Substitutions in an antibody Fv against a bacterial mannose-6-phosphate isomerase

The target was a bacterial mannose-6-phosphate isomerase of the cupin superfamily: MKTTKTLFLLFTVIAIGFSACAQEDKRPLMGNSYGIINIEEYVTLLPKSHNGIIKDIRLLDREHAGVRIFRLYDEVPMHYHAKSDAYLYILNGKAEFYVADKGPVVAGRGDLLFWGKGTAHGNGKILEGPLDVLVFDAIARDPSDVIWVDPATQKKFLGN

The starting Fv, with heavy (H:) and light (L:) chains each numbered sequentially: VH: QVQLQQWGAGLLKPSETLSLTCAVYGGSLRKYLWSWIRQPPGKGLEWIGEIWLFGFTLYNPSLKSRVTMSVDTSKNQFSLKVSSVTAADTAVYFCARVVMYFGYADVWGKGTTVTVSS VL: QSVLTQPPSASGTPGQRVSISCSGSSSNIEGNQVWWYQQLPGTAPKLLIFDDDERPSGVPDRFSGSKSGTSASLAISGLRSEDEADYYCAAEQFFTFTGVFGTGTKVTVL

The predicted pose of the binder on its target:
Amino acid sequence: MKTTKTLFLLFTVIAIGFSACAQEDKRPLMGNSYGIINIEEYVTLLPKSHNGIIKDIRLLDREHAGVRIFRLYDEVPMHYHAKSDAYLYILNGKAEFYVADKGPVVAGRGDLLFWGKGTAHGNGKILEGPLDVLVFDAIARDPSDVIWVDPATQKKFLGN
Amino acid sequence: QVQLQQWGAGLLKPSETLSLTCAVYGGSLRKYLWSWIRQPPGKGLEWIGEIWLFGFTLYNPSLKSRVTMSVDTSKNQFSLKVSSVTAADTAVYFCARVVMYFGYADVWGKGTTVTVSS
Amino acid sequence: QSVLTQPPSASGTPGQRVSISCSGSSSNIEGNQVWWYQQLPGTAPKLLIFDDDERPSGVPDRFSGSKSGTSASLAISGLRSEDEADYYCAAEQFFTFTGVFGTGTKVTVL
């Protein structure tokens, strides 16, 4: 007899704790230089489908860093940023990535990708959707700081 | 439903700072972006910029050097300042609520007429 | 800086169909979603169409949006006198995320 009920109770307590991350964030910690953001609350705002490549939500834009989330819906052509390093934590999904002269490399939930300014990067196929990514930019990324590696891609997105 | 009420000084001299405030009623500042749009007399709409709860901002590049937006969470308000105004800043100024992932404004204030004397 | 180009005016008689074009580029209309605003005289703009072709609650189904390539269109079928207003398209610049408005179209009901 019996230690079996004790183990069962521990399992039940752990299972109950995992549902708390879906709650709307009502914590009163907000200020100009500090706060708490529930990332999953904003992931739920990203549309399930989209005719374009990416939907992006910018969360913070600080002197030395920016924070974004995005969902990818298609392949992103090779490009780089002249002014910002990027750190990408995969929240959901799995996809092919290209970084510098490497790829395809498969990355998924729990992986951190990173590259410095001037390093070309892009993605290939989305292998498991939805592909959701938390991004830190250092410095905070100027939205216009996107240089496409292929001149034809550059012309398509910057001109008629 | 959500309503926006806006106010601020309507008559300015050149070089002064335009300051407008927008209060949000019937809703939270959370999960939306908050924007200012202006309309010069007889002309079209011009987006000025947008801000969200934690102070992230994005400004129209042509105005960026003169524009500051802010949020006051304790009052459920957001604000616009435009420095060094000229007659070209004469317009009706609207505050708006923006749906975060699409960028469209679904709720608008009634507008504040700002005149910069010349 | 990009702008979305609309005809300055359009007109029709009651019951007719009026279409308003919105010309942009691959960096806004083709690469992103389009929305439309109606601005009645002396009032703030009101959202009329979002996500290219979706209507908010309370917008009649005689208003419809469409998009093809770098161009979008708003159609008003069964034109009524209360549709006399200014209409603006809008989009977001792809990857820069800056908003852009169309030049505006005044619709006159004859």

All structures and changes in binding described here came from computation, and none was measured.

1. With H:Lys31Asn in CDR-H1, predicted affinity fell sharply. The lysine had rested against target Glu41 and Leu45 and formed a salt bridge with the glutamate. Asparagine is shorter and uncharged, so it probably could do neither job, although the variant could not be placed reliably on the target. The starting design remained the current lead.

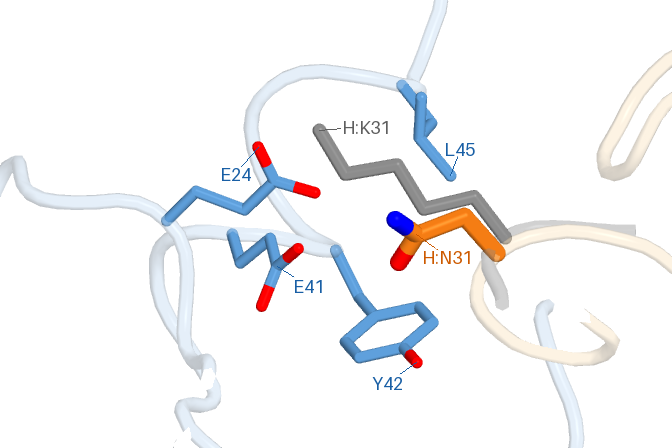
H:Lys31Asn is overlaid on the earlier pose, with the old side chain gray, the new one orange, and target Glu24, Glu41, Tyr42 and Leu45 blue. Each close-up shows one of several predicted models, with close polar atoms joined by dashes; the text follows the consensus of the predictions, so the two can differ.

2. L:Thr98Ile in CDR-L3 left predicted affinity about the same. Neither side chain made lasting contact with the target, which may explain the tolerance. A hydrogen bond appeared between the H:Tyr101 backbone and target Lys55 without evident benefit, and the substitution was not kept.

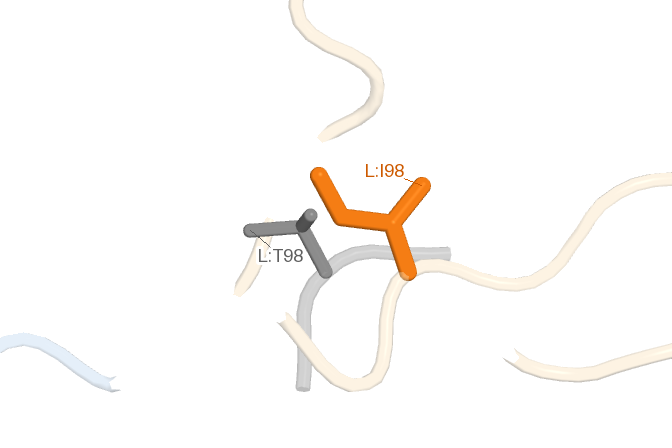
L:Thr98Ile is shown with no target residue near enough to draw.

3. H:Phe54Ile + L:Ser26Asn was predicted to weaken binding greatly. In CDR-H2, the phenylalanine had covered a hydrophobic patch of target Met30, Ile37 and Leu60. In CDR-L1, the serine had hydrogen-bonded to the backbone of target Lys156. Disturbing either contact could have been costly, but the modelled complex was too uncertain to show what replaced them. Both substitutions were dropped.

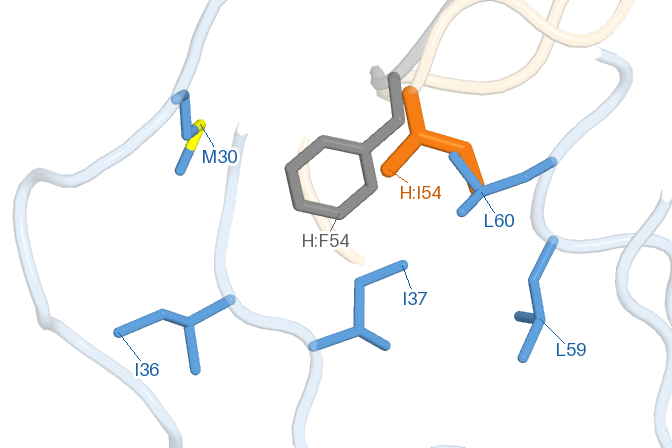
H:Phe54Ile is overlaid on the earlier pose beside target Met30, Ile36, Ile37, Leu59 and Leu60.

4. Predicted affinity rose with H:Phe56Ala + H:Phe102Ile, which became the current lead. H:Phe56 had lain against target Arg58 and Asp61, whereas alanine met Leu60 and Asp61. In CDR-H3, H:102 only grazed target Lys55 before and after. Elsewhere, H:Arg30 gained a salt bridge to target Asp25. A small residue at H:56 may have fitted this partly charged strand better, but the two substitutions were not tested apart.

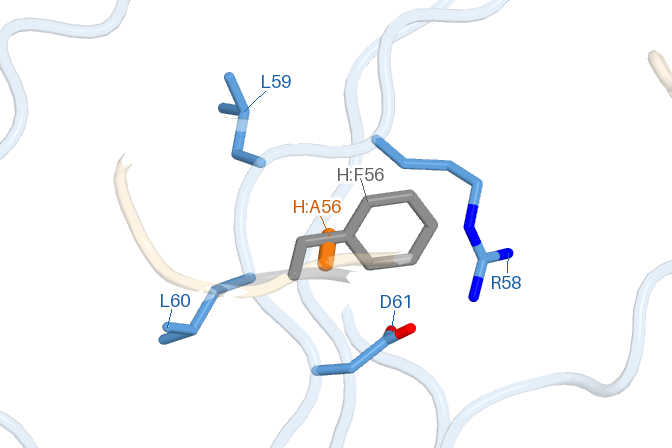
H:Phe56Ala is shown with target Arg58, Leu59, Leu60 and Asp61.

5. H:Trp52Asn + L:Gly31Asn was predicted to strengthen binding greatly, and both were carried forward. The CDR-H2 tryptophan had contacted target Tyr42 and Leu59 and hydrogen-bonded to the Leu59 backbone. Asparagine bonded to the backbones of both Arg58 and Leu59, as suits a compact amide beside an exposed strand. L:Asn31 made only glancing contacts. H:Phe54 also reached target Tyr42, L:Phe94 reached target Trp148, and L:Glu92 formed a salt bridge with target Lys55. The contacts pointed toward H:Asn52, though its share was not isolated.

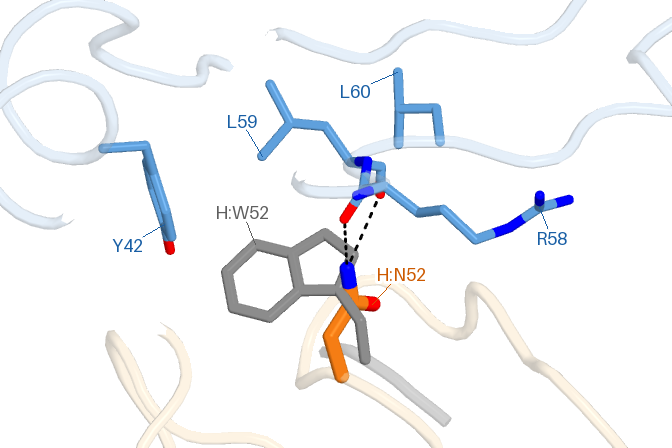
H:Trp52Asn is shown with target Tyr42, Arg58, Leu59 and Leu60.

6. L:Asn31Lys in CDR-L1 made little difference to predicted affinity. Where asparagine had skimmed the surface, lysine settled against target Ile53 and Phe157, but it also brought its positive charge near target Lys156. Repulsion may have cancelled the added packing, and the current lead kept asparagine.

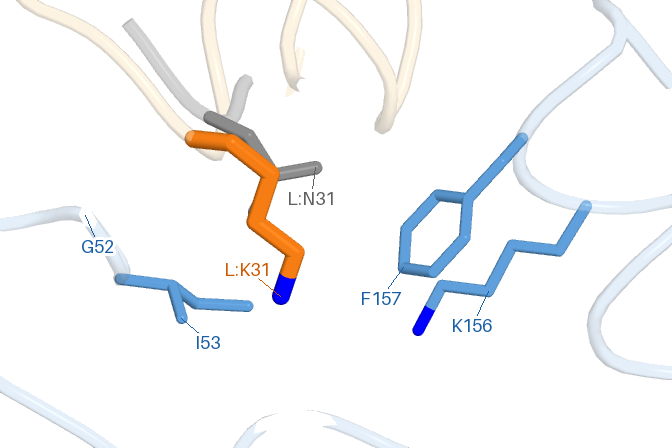
L:Asn31Lys appears beside target Gly52, Ile53, Lys156 and Phe157.

7. Predicted affinity held roughly steady with H:Leu53Tyr in CDR-H2. Leucine had only brushed target Tyr42 in the current lead, and tyrosine found no consistent partner, suggesting that this position contributed little. H:Arg30 lost its salt bridge to target Glu41 and H:Met100 its contact with target Leu45, at no clear cost. Leucine was retained.

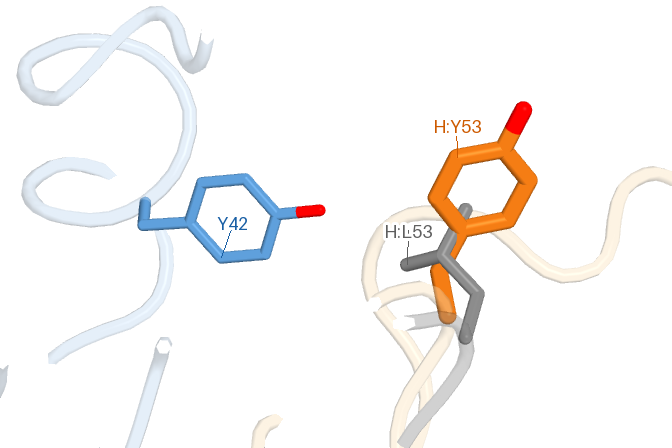
H:Leu53Tyr is shown with target Tyr42.

8. H:Ile102Leu + L:Ser27Lys lowered predicted affinity and was set aside. H:102 lost its faint contact with target Lys55, while L:27 traded target Phe157 for Leu158. L:Phe94 also came away from target Ile54. The long lysine may have unsettled light-chain packing, but an effect of the leucine could not be excluded.

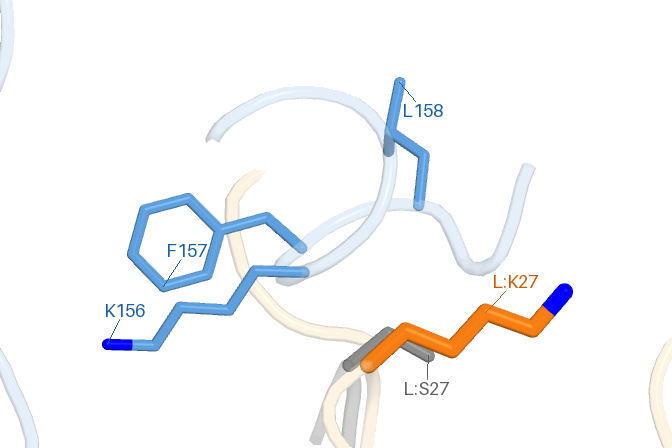
L:Ser27Lys appears beside target Lys156, Phe157 and Leu158.

9. H:Thr57Asp in CDR-H2 was predicted to leave binding essentially unchanged. Threonine had made marginal contact with target Arg58 and Asp61. Aspartate hydrogen-bonded to Arg58 through its own backbone but placed a negative charge near Asp61, and L:Phe97 lost contact with target Ile54. Gains and losses plausibly balanced, and the current lead stood.

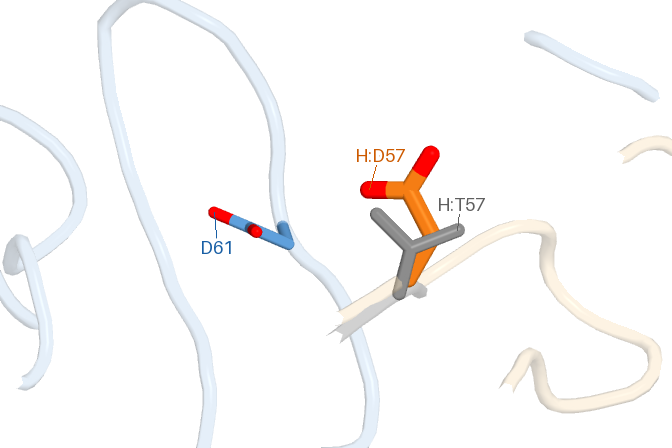
H:Thr57Asp is shown with target Asp61.

10. With L:Phe95Met in CDR-L3, predicted affinity scarcely moved. Phenylalanine had contacted target Val146 and Leu158. Methionine lay against target His79, Val146 and Trp148, and its backbone hydrogen-bonded to Arg141, while L:Ser26 lost its bond to the target Lys156 backbone. A flexible hydrophobic chain apparently could stand in for the ring, but it was not adopted.

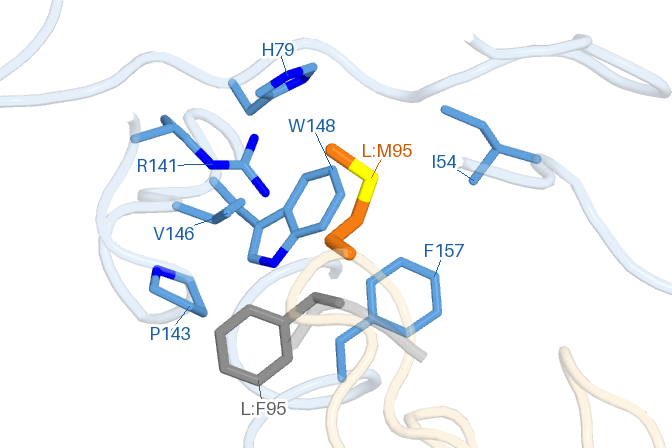
L:Phe95Met is shown among target residues including His79, Arg141, Val146 and Trp148.

11. H:Tyr101Glu in CDR-H3 raised predicted affinity and entered the current lead. Tyrosine had touched target Leu45 and Pro47, and glutamate kept only Leu45. New hydrogen bonds joined the H:Met100 backbone to target Lys55 and L:Asp51 to target Asn51. However, H:Met100 left target Ile57, and L:Glu92 lost its salt bridge to target Lys55. Since the glutamate formed no salt bridge of its own, the benefit may have come from neighbouring residues resettling.

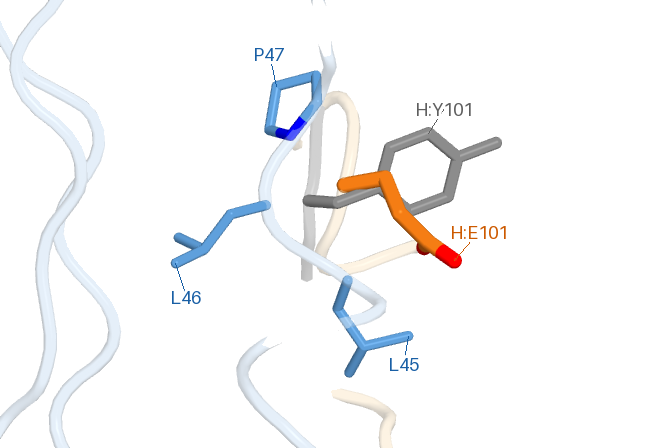
H:Tyr101Glu appears beside target Leu45, Leu46 and Pro47.

12. Predicted affinity fell with H:Phe54His + L:Phe97Asn. Histidine still met target Met30, Ile37 and Leu60 but no longer reached Tyr42. L:Phe97 had leaned on target Ile54 and Asp56, whereas asparagine merely grazed Asp56. Each substitution exchanged a nonpolar ring for a smaller, more polar group, so lost packing at either site could explain the decline. Both phenylalanines stayed.

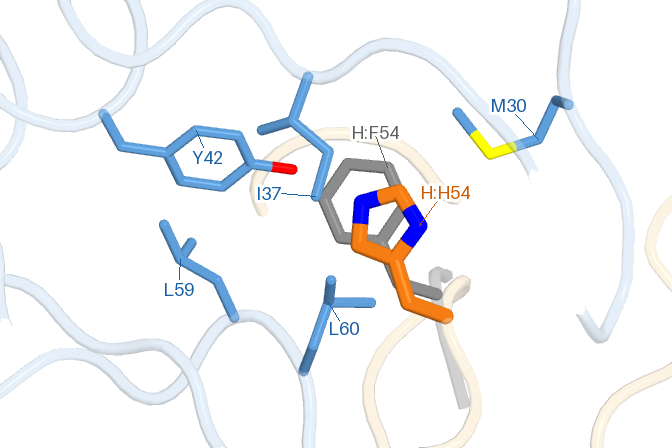
H:Phe54His is shown with target Met30, Ile37, Tyr42, Leu59 and Leu60.

13. H:Ala56Tyr + L:Ser26Gln was predicted to weaken binding and was not carried forward. Tyrosine contacted target Arg58 in place of Leu60, and H:Phe54 lost its hold on that leucine too. Glutamine stayed against target Lys156 but lacked serine's hydrogen bond to its backbone. Together with variant 4, this suggested that a ring fitted poorly at H:56, although both comparisons involved a second substitution.

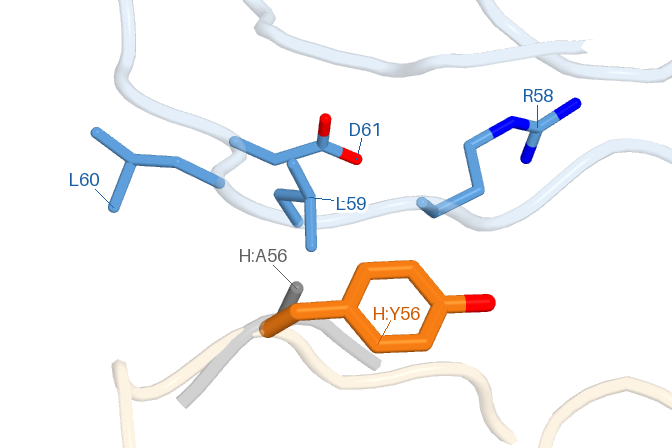
H:Ala56Tyr appears beside target Arg58, Leu59, Leu60 and Asp61.

14. H:Leu58Gly in CDR-H2 reduced predicted affinity. Leucine had rested on target Pro143, and glycine, having no side chain, made no stable contact. The Fv shifted on the target, with L:Phe94 losing target Trp148 and L:Phe95 losing target His79. The leucine probably helped seat the adjacent CDR-L3, and it was kept.

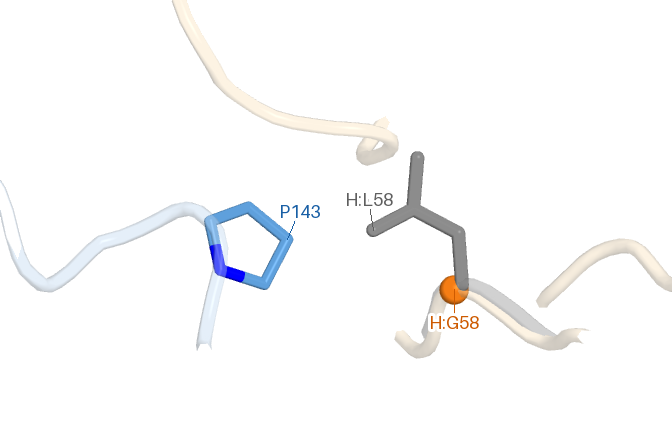
H:Leu58Gly is shown with target Pro143.

15. With H:Phe54Leu + L:Phe95Ser, predicted affinity fell steeply. Leucine retained target Ile37 and Leu60 but exchanged Met30 and Tyr42 for Leu29 and Leu59. In the current lead, L:Phe95 had nestled among target Ile54, Val76, His79, Val146 and Trp148, with its backbone bonded to Arg141; serine touched only target Leu158. Vacating that largely hydrophobic site was a likely cost, though it could not be separated from the change at H:54. The variant was discarded.

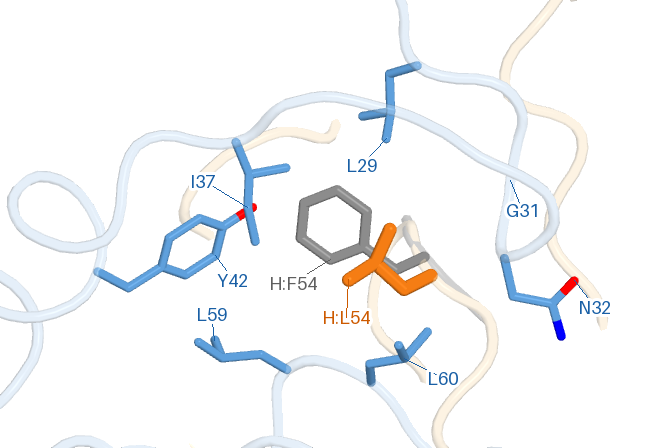
H:Phe54Leu is shown among target residues including Leu29, Ile37, Tyr42, Leu59 and Leu60.

16. H:Ile102His was predicted to strengthen binding and joined the current lead. Isoleucine had made no persistent contact and histidine only brushed target Lys55, so direct contacts did not explain the gain. Elsewhere, H:Leu58 reached target Arg58, L:Ser26 reached target Phe157, and L:Asn31 formed a backbone-to-backbone hydrogen bond with target Ile53. Light-chain hydrogen bonds to target Lys156 and Asn51 were lost, as was the contact of L:Phe95 with target Ile54. The effect was perhaps indirect.

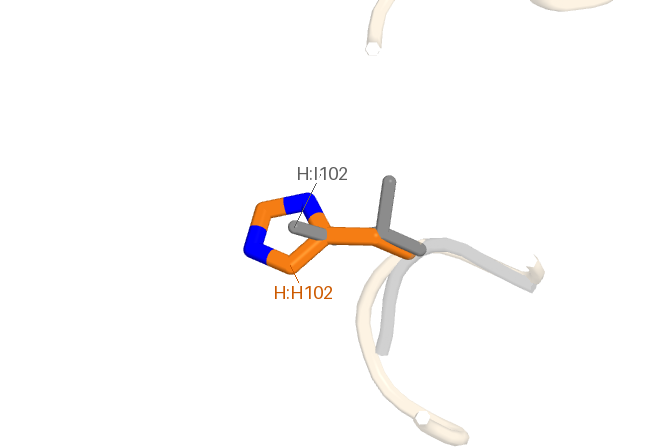
H:Ile102His is shown with no target residue near enough to draw.

Variant 16 was the best overall, with predicted affinity far above that of the start. It carried H:Trp52Asn + H:Phe56Ala + H:Tyr101Glu + H:Phe102His + L:Gly31Asn: VH: QVQLQQWGAGLLKPSETLSLTCAVYGGSLRKYLWSWIRQPPGKGLEWIGEINLFGATLYNPSLKSRVTMSVDTSKNQFSLKVSSVTAADTAVYFCARVVMEHGYADVWGKGTTVTVSS VL: QSVLTQPPSASGTPGQRVSISCSGSSSNIENNQVWWYQQLPGTAPKLLIFDDDERPSGVPDRFSGSKSGTSASLAISGLRSEDEADYYCAAEQFFTFTGVFGTGTKVTVL

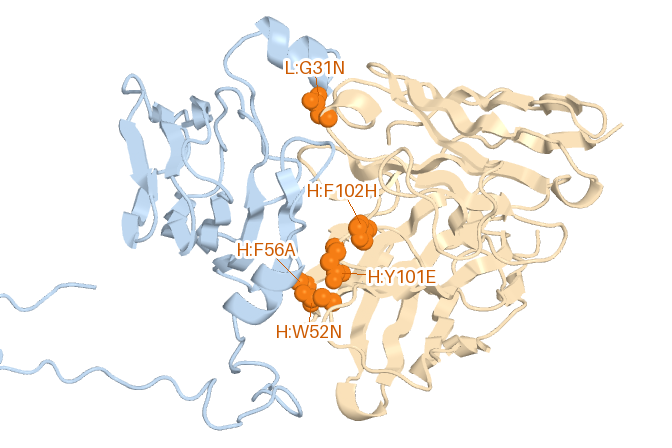
The final complex has the target in pale blue, the binder in pale orange, and side chains that differ from the start as orange spheres.

Against this target, the predictions favored large nonpolar side chains on two hydrophobic surfaces. H:Phe54 covered target Met30, Ile37, Tyr42, Leu59 and Leu60, while L:Phe94, L:Phe95 and L:Phe97 spanned the region around target Ile54, Val146 and Trp148, with H:Leu58 nearby on target Pro143. Methionine was tolerated at L:95. Every variant replacing H:Phe54 had lower predicted affinity, though each also carried another substitution.

Around those surfaces, the predictions favored lysine at H:31 opposite target Glu41, and glutamate at H:101 and histidine at H:102 for less evident reasons. Paired substitutions gave more tentative support to asparagine at H:52 for bonding to the target backbone, alanine at H:56, and serines at L:26 and L:27. The changes to avoid, by these predictions, were removing the H:31 salt bridge, stripping the H:58 side chain and, less certainly, putting small polar groups at L:95 or L:97 or bulky ones at H:56, L:26 or L:27.